Scientist: The target is a bacterial PhzF family phenazine biosynthesis isomerase: MDSCTIRINTQVGILPIYIDKKDNDYQITMTQGSFLLGPAFDLSTTQNIAQALGISTDDLDEKCPMQIASTGHSKVMIGIKSRKTLNQLNPDMASLIELSKEIGCNGYFVFTFDSDDKDVFICGRMFAPAIGISEDPVTGNANGPLGGYLIHNKIIEVSGDTFEFTGEQGEAINRVGKVHVKVSIKNSKPDIIQITGNAVSVFRTIISI

The starting minibinder is: RKIEVEVLKFENMLIVRLDNGNILLLNDKGYDPDNPDIEKIAKKIKKQLKKHPDKLDPGGFVFPDPSDDFILI

A model of the two together, with the target as the first chain:
Amino acid sequence: MDSCTIRINTQVGILPIYIDKKDNDYQITMTQGSFLLGPAFDLSTTQNIAQALGISTDDLDEKCPMQIASTGHSKVMIGIKSRKTLNQLNPDMASLIELSKEIGCNGYFVFTFDSDDKDVFICGRMFAPAIGISEDPVTGNANGPLGGYLIHNKIIEVSGDTFEFTGEQGEAINRVGKVHVKVSIKNSKPDIIQITGNAVSVFRTIISI
Amino acid sequence: RKIEVEVLKFENMLIVRLDNGNILLLNDKGYDPDNPDIEKIAKKIKKQLKKHPDKLDPGGFVFPDPSDDFILI
């Protein structure tokens, strides 16, 4: 079996999943739920989140408004200037938990365009302590809505009907992984968002039947 | 009989690769990445394989019953 398509029933609808076997790996493409974008946070909320992350507002990328983006799981989008700052983050997890309750978000996706790999468009880190995840090494449901966020805010220029990029996470925790994002564009707005990545082996066992 | 399986993770899915090359999909409900309950997952896999004995042959897919742990259409 080289490839197949499966349709799954989720809380956000029936979504297609594409499985493609390449050599000994499985590439999985998941269609995301509808893109939603909240309003940009005020200065006070922005400062509180930056403080919880252990950074100053001077570290924030001025092109990148801080706001919630979602394709089914709400993430606060936090653009920062340098990969050095990204890799040195040591967030106050208790503060992030409290802020998640106040803001109503699932987690925080801190990203930067400061990449030294020509095939990697952004480097990111995802923290969701309010749902029991200190840091997720690769997060498709953060990179996916980032794609919509970048198009909606016109942070990137798009000349065609699609925008694609590769995001990288996990450098700071030595669990480097990549996810590919494809955003279709309809009427100059993000439409369908898909994420692609490789399935990661977690254990082997023997079943007796 | 005994079937060797490899469990892989992608987003909210567990992908179970059988030693014959067949694939079973499970949702990750109750999955703890730091301490996976291997016996619980093995029981779920066994239940699905017993429901679909024709899928134990090479070249088949094994999909979970939508009413169990993973919803398919």

All structures and binding effects here are computed predictions, not laboratory measurements.

The first mutant changes the binder's V to E at position 7 and L to Y at position 25. V7 pairs backbones with target V202 and F203 and packs against both, while L25 touches target I6 and I19. Does this raise predicted binding?

Colleague: It doesn't; it lowers it sharply. No reliable pose emerges. A charge against hydrophobic residues or crowding by tyrosine could be responsible. The starting design remains our reference.

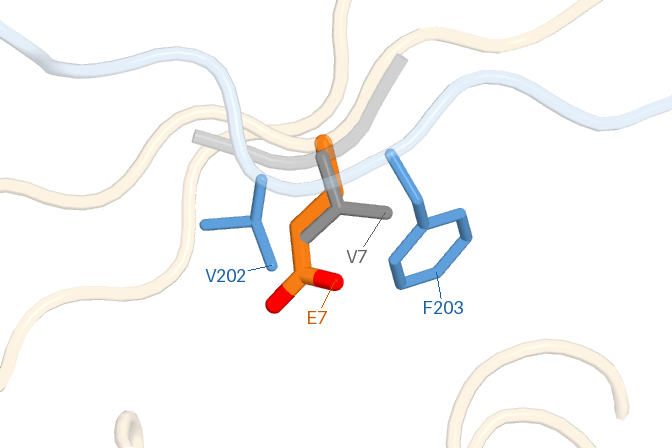
V to E at position 7 beside target V202 and F203, with the old side chain gray, the new orange and the target blue. In every panel, a dashed line is a polar contact in that particular model; a bond that most other predictions lack is treated as absent in the text.

Scientist: Take F to M at position 63 and I to L at position 71, loop residues that respectively touch target I6 and hydrogen-bond to target N9's backbone. Is that an improvement?

Colleague: No, predicted binding is neither better nor worse. M63 still meets I6, while L71 has no stable contact, suggesting that backbone bond is dispensable.

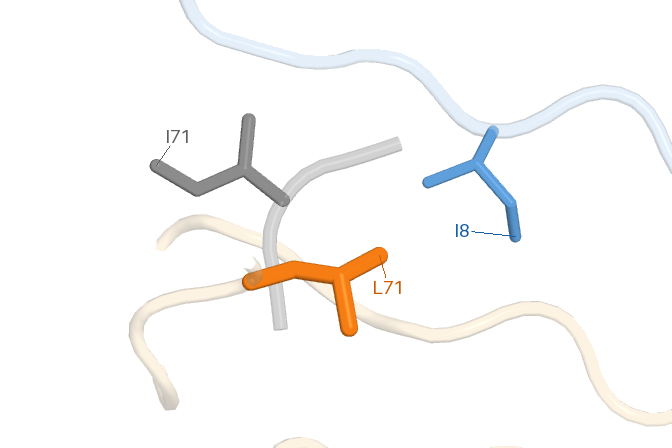
I to L at position 71 near target I8, with the old binder superimposed.

Scientist: On the first strand, E6 hydrogen-bonds to target S201 and salt-bridges target R204, while F10 nestles against target I28, M30, G197 and A199. With E to D at position 6 and F to L at position 10, would the binder hold more firmly?

Colleague: No, less firmly, the model predicts. D6 keeps both polar links but stops packing against S201, and L10 loses M30. Either shorter side chain may fit less snugly.

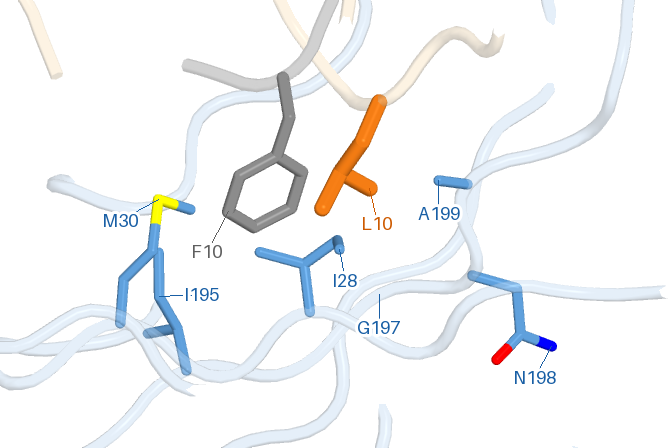
F to L at position 10 among target I28, M30, G197 and A199.

Scientist: K2 rests on target I206, and F61 on target M1 and C4. Would K to Y at position 2 with F to L at position 61 loosen the grip?

Colleague: No, the predicted grip stays about the same. Y2 adds target S208, while L61 loses steady contact. Either these contacts matter little or the changes cancel.

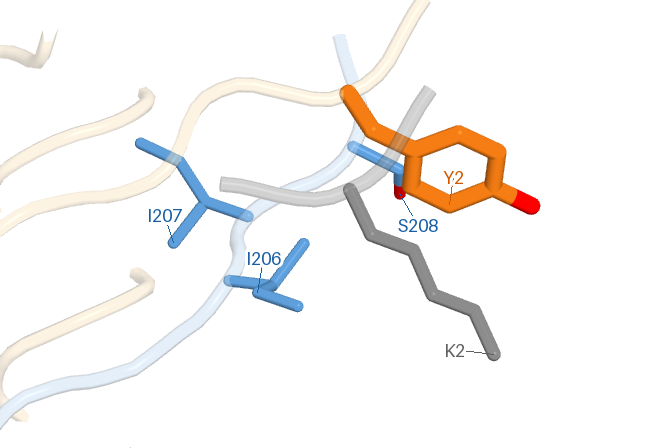
K to Y at position 2 beside target I206, I207 and S208.

Scientist: Consider F to S at position 10, in that hydrophobic patch, with P to S at position 36, a loop residue grazing target F203. Does this undermine the reference?

Colleague: Yes, predicted binding falls steeply. S10 hydrogen-bonds to target N198's backbone and keeps A199, but loses I28, M30 and G197. Binder E11 and M13 also shed contacts, and S36 makes no lasting one. A hydrogen bond probably cannot replace the ring's packing, though position 36 may contribute.

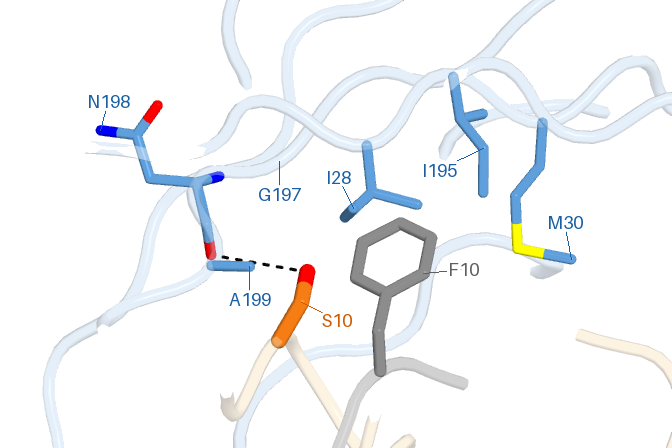
F to S at position 10 among target I28, M30, N198 and A199.

Scientist: Now pair F to L at position 10 with I to L at position 45, where the helix leans on target I207. Does that raise binding?

Colleague: It doesn't; modelled binding drops greatly. Both leucines keep their predecessors' partners, although binder E6, E11 and R17 lose some packing. The contacts hardly explain so large a drop, but these losses with leucine or serine suggest position 10 prefers phenylalanine.

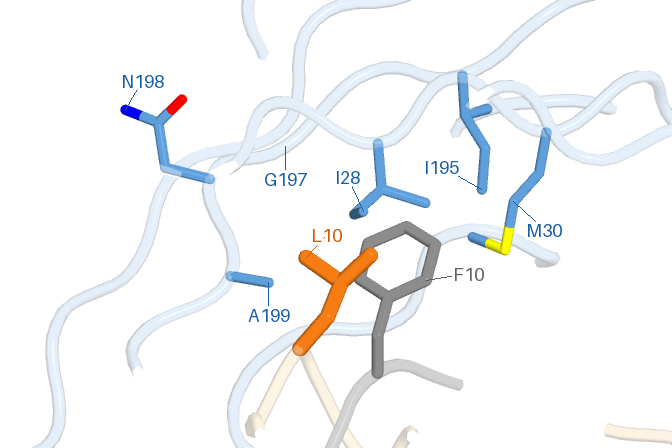
F to L at position 10 facing target I28, M30, I195 and A199.

Scientist: R1 pairs with target I209's backbone, and F61 meets target M1 and C4. Is R to Y at position 1 with F to A at position 61 an improvement?

Colleague: No, computed binding is essentially unchanged. Y1 keeps the backbone bond, and A61 merely brushes target I6. Neither original side chain seems essential.

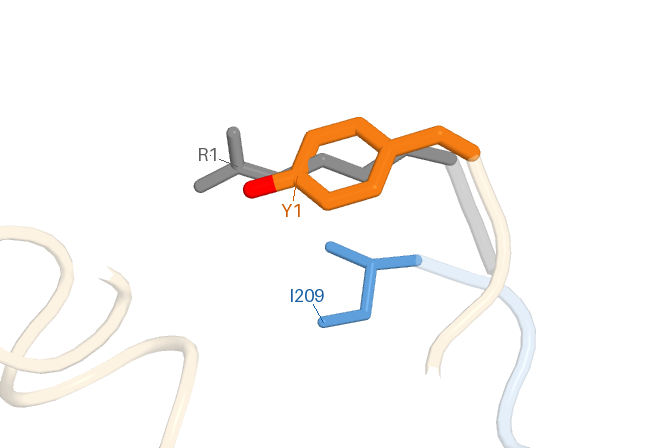
R to Y at position 1 beside target I209, with the old binder superimposed.

Scientist: E4 only skims target T205 and I206, as L72 does target I6, R7 and I8. Would E to A at position 4 and L to F at position 72 give a firmer hold?

Colleague: No, the expected hold is about as firm as before. A4 remains peripheral, and F72 settles against I8, apparently adding little from its terminal loop.

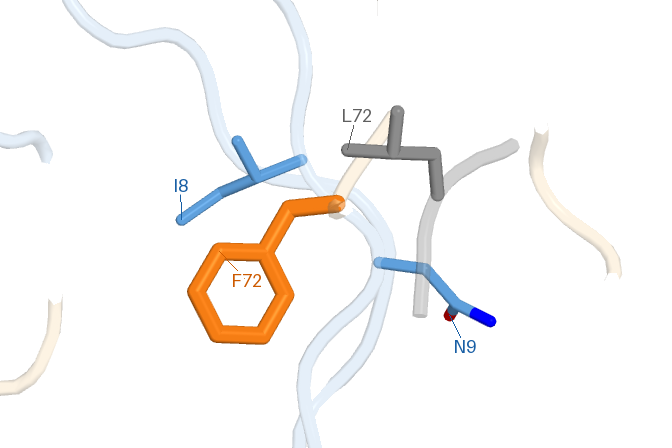
L to F at position 72 near target I8 and N9, with the old binder superimposed.

Scientist: I3 pairs backbones with target I207 and touches target I209; I73 does likewise with target R7 and I14. Would I to V at position 3 and I to F at position 73 cost grip?

Colleague: No, the modelled grip holds level. V3 keeps its backbone bond but loses I209. F73 only grazes new partners, while binder L72 picks up target T10. The tail seems able to rearrange cheaply.

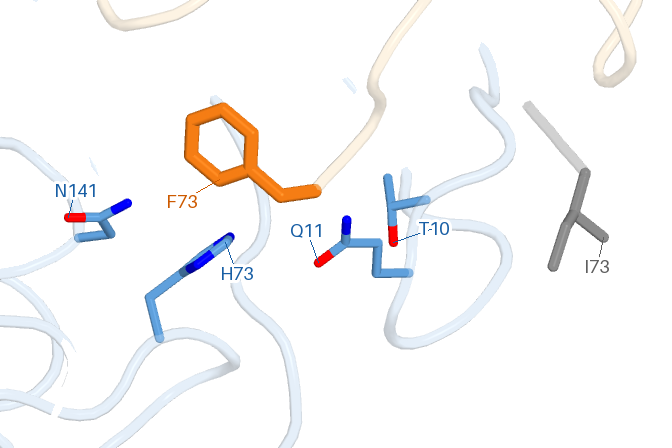
I to F at position 73 near target T10, Q11, H73 and N141, with the old binder superimposed.

Scientist: What about R to Q at position 1, paired with target I209, and E to Q at position 4, skimming target T205 and I206? Do they undermine the reference?

Colleague: No, the mutant keeps pace in the predictions. Both glutamines reproduce the old contacts, so these charges look unimportant.

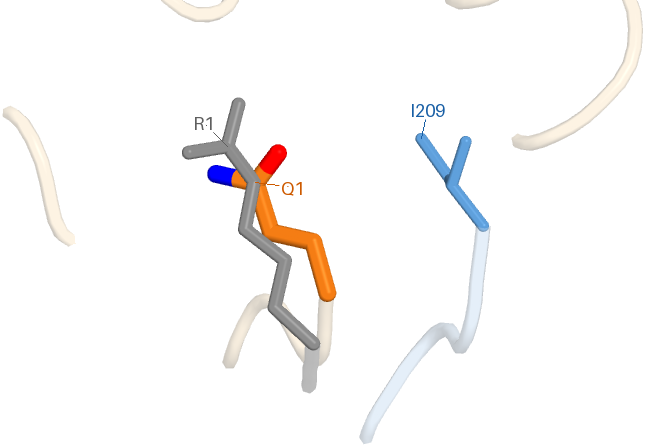
R to Q at position 1 beside target I209.

Scientist: Helix residue K46 lies against target I207 and hydrogen-bonds to target S208's backbone, and F61 touches target M1 and C4. Does K to Q at position 46 with F to H at position 61 raise binding?

Colleague: It doesn't; predicted binding is flat. Q46 preserves both interactions, which evidently need no positive charge, and H61 retains only M1.

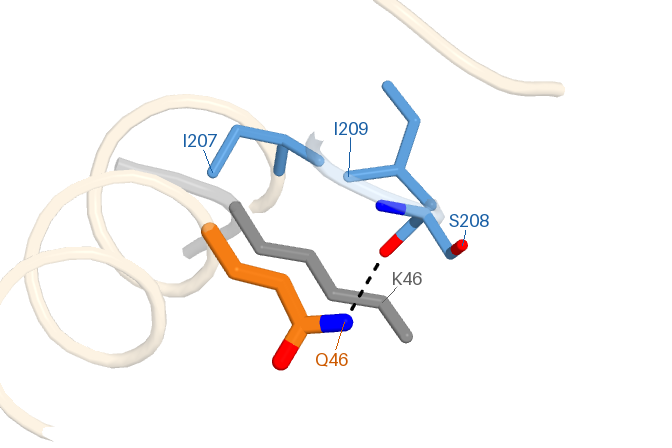
K to Q at position 46 beside target I207, S208 and I209.

Scientist: Strand residue L8 covers target A199, V200 and S201, and helix residue I41 meets target F203. Is L to F at position 8 with I to M at position 41 an improvement?

Colleague: Yes, a predicted improvement, and this mutant becomes the reference. F8 keeps those partners and reaches target Y26, while M41 stays on F203. Binder K9, M13 and I15 gain target V202, I28 and Y26, respectively. The larger ring plausibly fills space beside Y26, though its effect cannot be separated from methionine's.

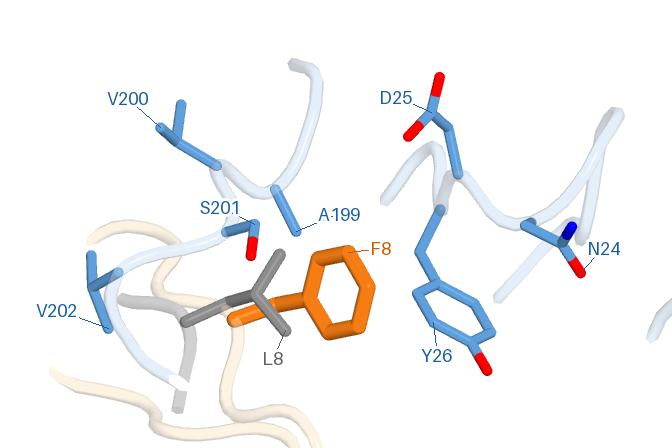
L to F at position 8 among target Y26, A199, V200 and S201.

Scientist: E11 touches target M30 and I195 and hydrogen-bonds to target G140's backbone, while P66 has no stable partner. With E to L at position 11 and P to L at position 66, would the binder hold more firmly?

Colleague: No, about as firmly, by prediction, so neither is kept. L11 shifts to target V138, L66 brushes target N9, and binder R17 loses its bond to target N24. New hydrophobic packing may offset the losses.

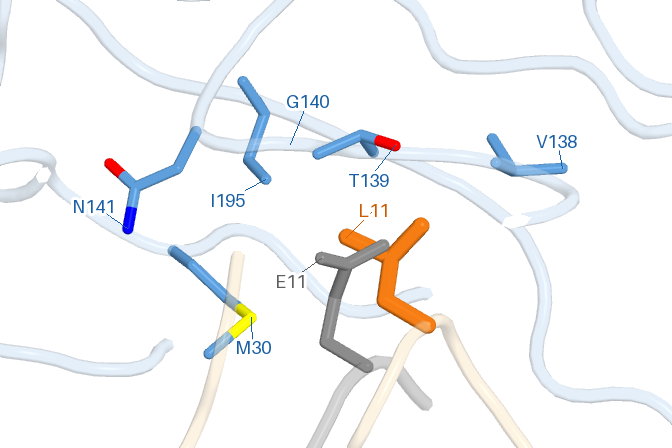
E to L at position 11 near target M30, V138, G140 and I195.

Scientist: V7 and loop residue Y31 both press against target V202 and F203. Would V to L at position 7 with Y to W at position 31 loosen the grip?

Colleague: Yes, the computed grip loosens. Both keep their partners, but binder K9 loses V202, and target I209 trades binder L49 for K46. Extra bulk at either position may nudge the binder out of place.

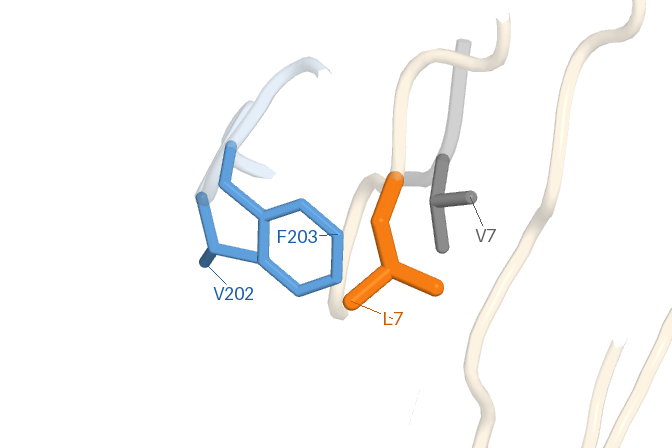
V to L at position 7 against target V202 and F203.

Scientist: F8 spans target Y26 and A199 through S201, while K9 pairs backbones with target V200 and touches V202. Does F to Y at position 8 with K to V at position 9 undermine the reference?

Colleague: Yes, it weakens predicted binding. V9 keeps lysine's contacts, but Y8 loses A199, and binder E6 loses its bond to S201. Binder E4 gains a salt bridge to target R204, apparently without compensating. The hydroxyl may suit this site poorly, though valine could also be responsible.

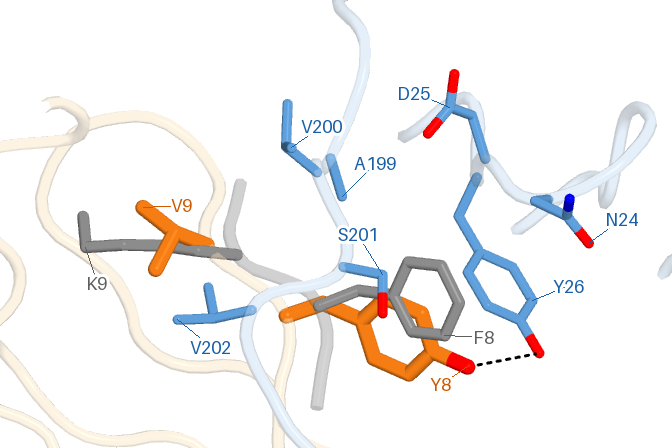
F to Y at position 8 and K to V at position 9 near target Y26 and A199 through V202.

Scientist: Y31 sits on target V202 and F203, and loop residue F70 has no steady partner in the reference. Does Y to F at position 31 with F to R at position 70 raise binding?

Colleague: It does in the model, and both mutations are kept. F31 retains its partners, and R70 remains unengaged. Binder P36 gains V202 and F203, and binder I38 gains target T205, while V7 and K9 stop packing against V202. Removing the hydroxyl may let the loop settle closer, but an indirect effect of R70 remains possible.

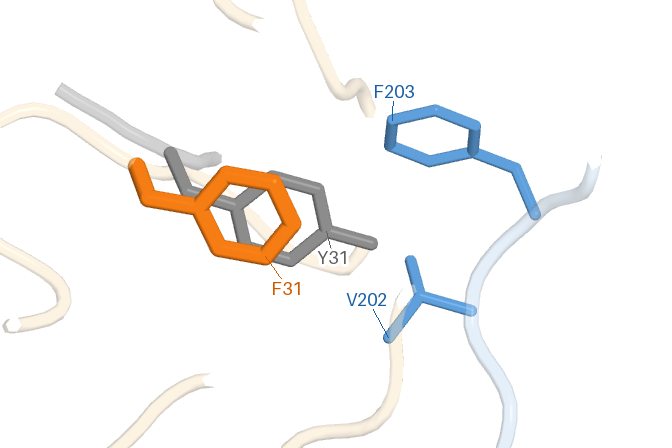
Y to F at position 31 against target V202 and F203.

Scientist: Which design comes out best overall?

Colleague: The one carrying F8, F31, M41 and R70, predicted to bind far better than the start: RKIEVEVFKFENMLIVRLDNGNILLLNDKGFDPDNPDIEKMAKKIKKQLKKHPDKLDPGGFVFPDPSDDRILI

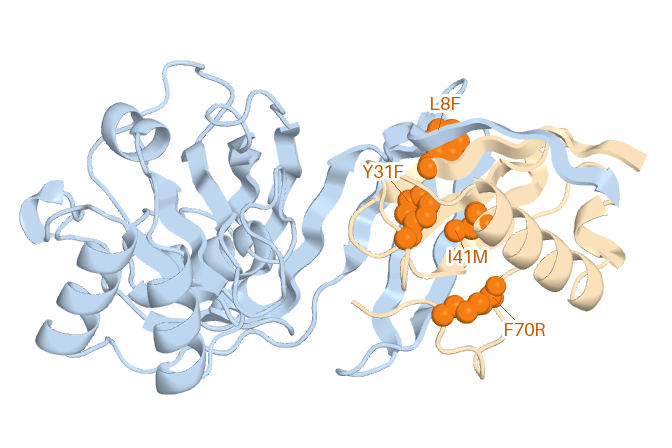
The final complex, with the target pale blue, the binder pale orange and the mutated side chains as orange spheres.

Scientist: What does this target want from a binder?

Colleague: The predictions favor a first strand that pairs its backbone along target V200 to I209, supported by closely fitted hydrophobic side chains. On the binder, they favor phenylalanine at position 10 against target I28 and M30, and at position 8 beside target Y26. Around target F203, they favor compact V7, aromatic F31 and flexible M41, with binder E6 reaching target S201 and R204 nearby.

They disfavor shrinking positions 6 or 10, charge or bulk at 7, and ring hydroxyls at 8 or 31. Because the mutations come in pairs, each preference is an inference. Binder positions 1 to 4, 61, 63 and 71 to 73 tolerate the substitutions tried with little predicted effect.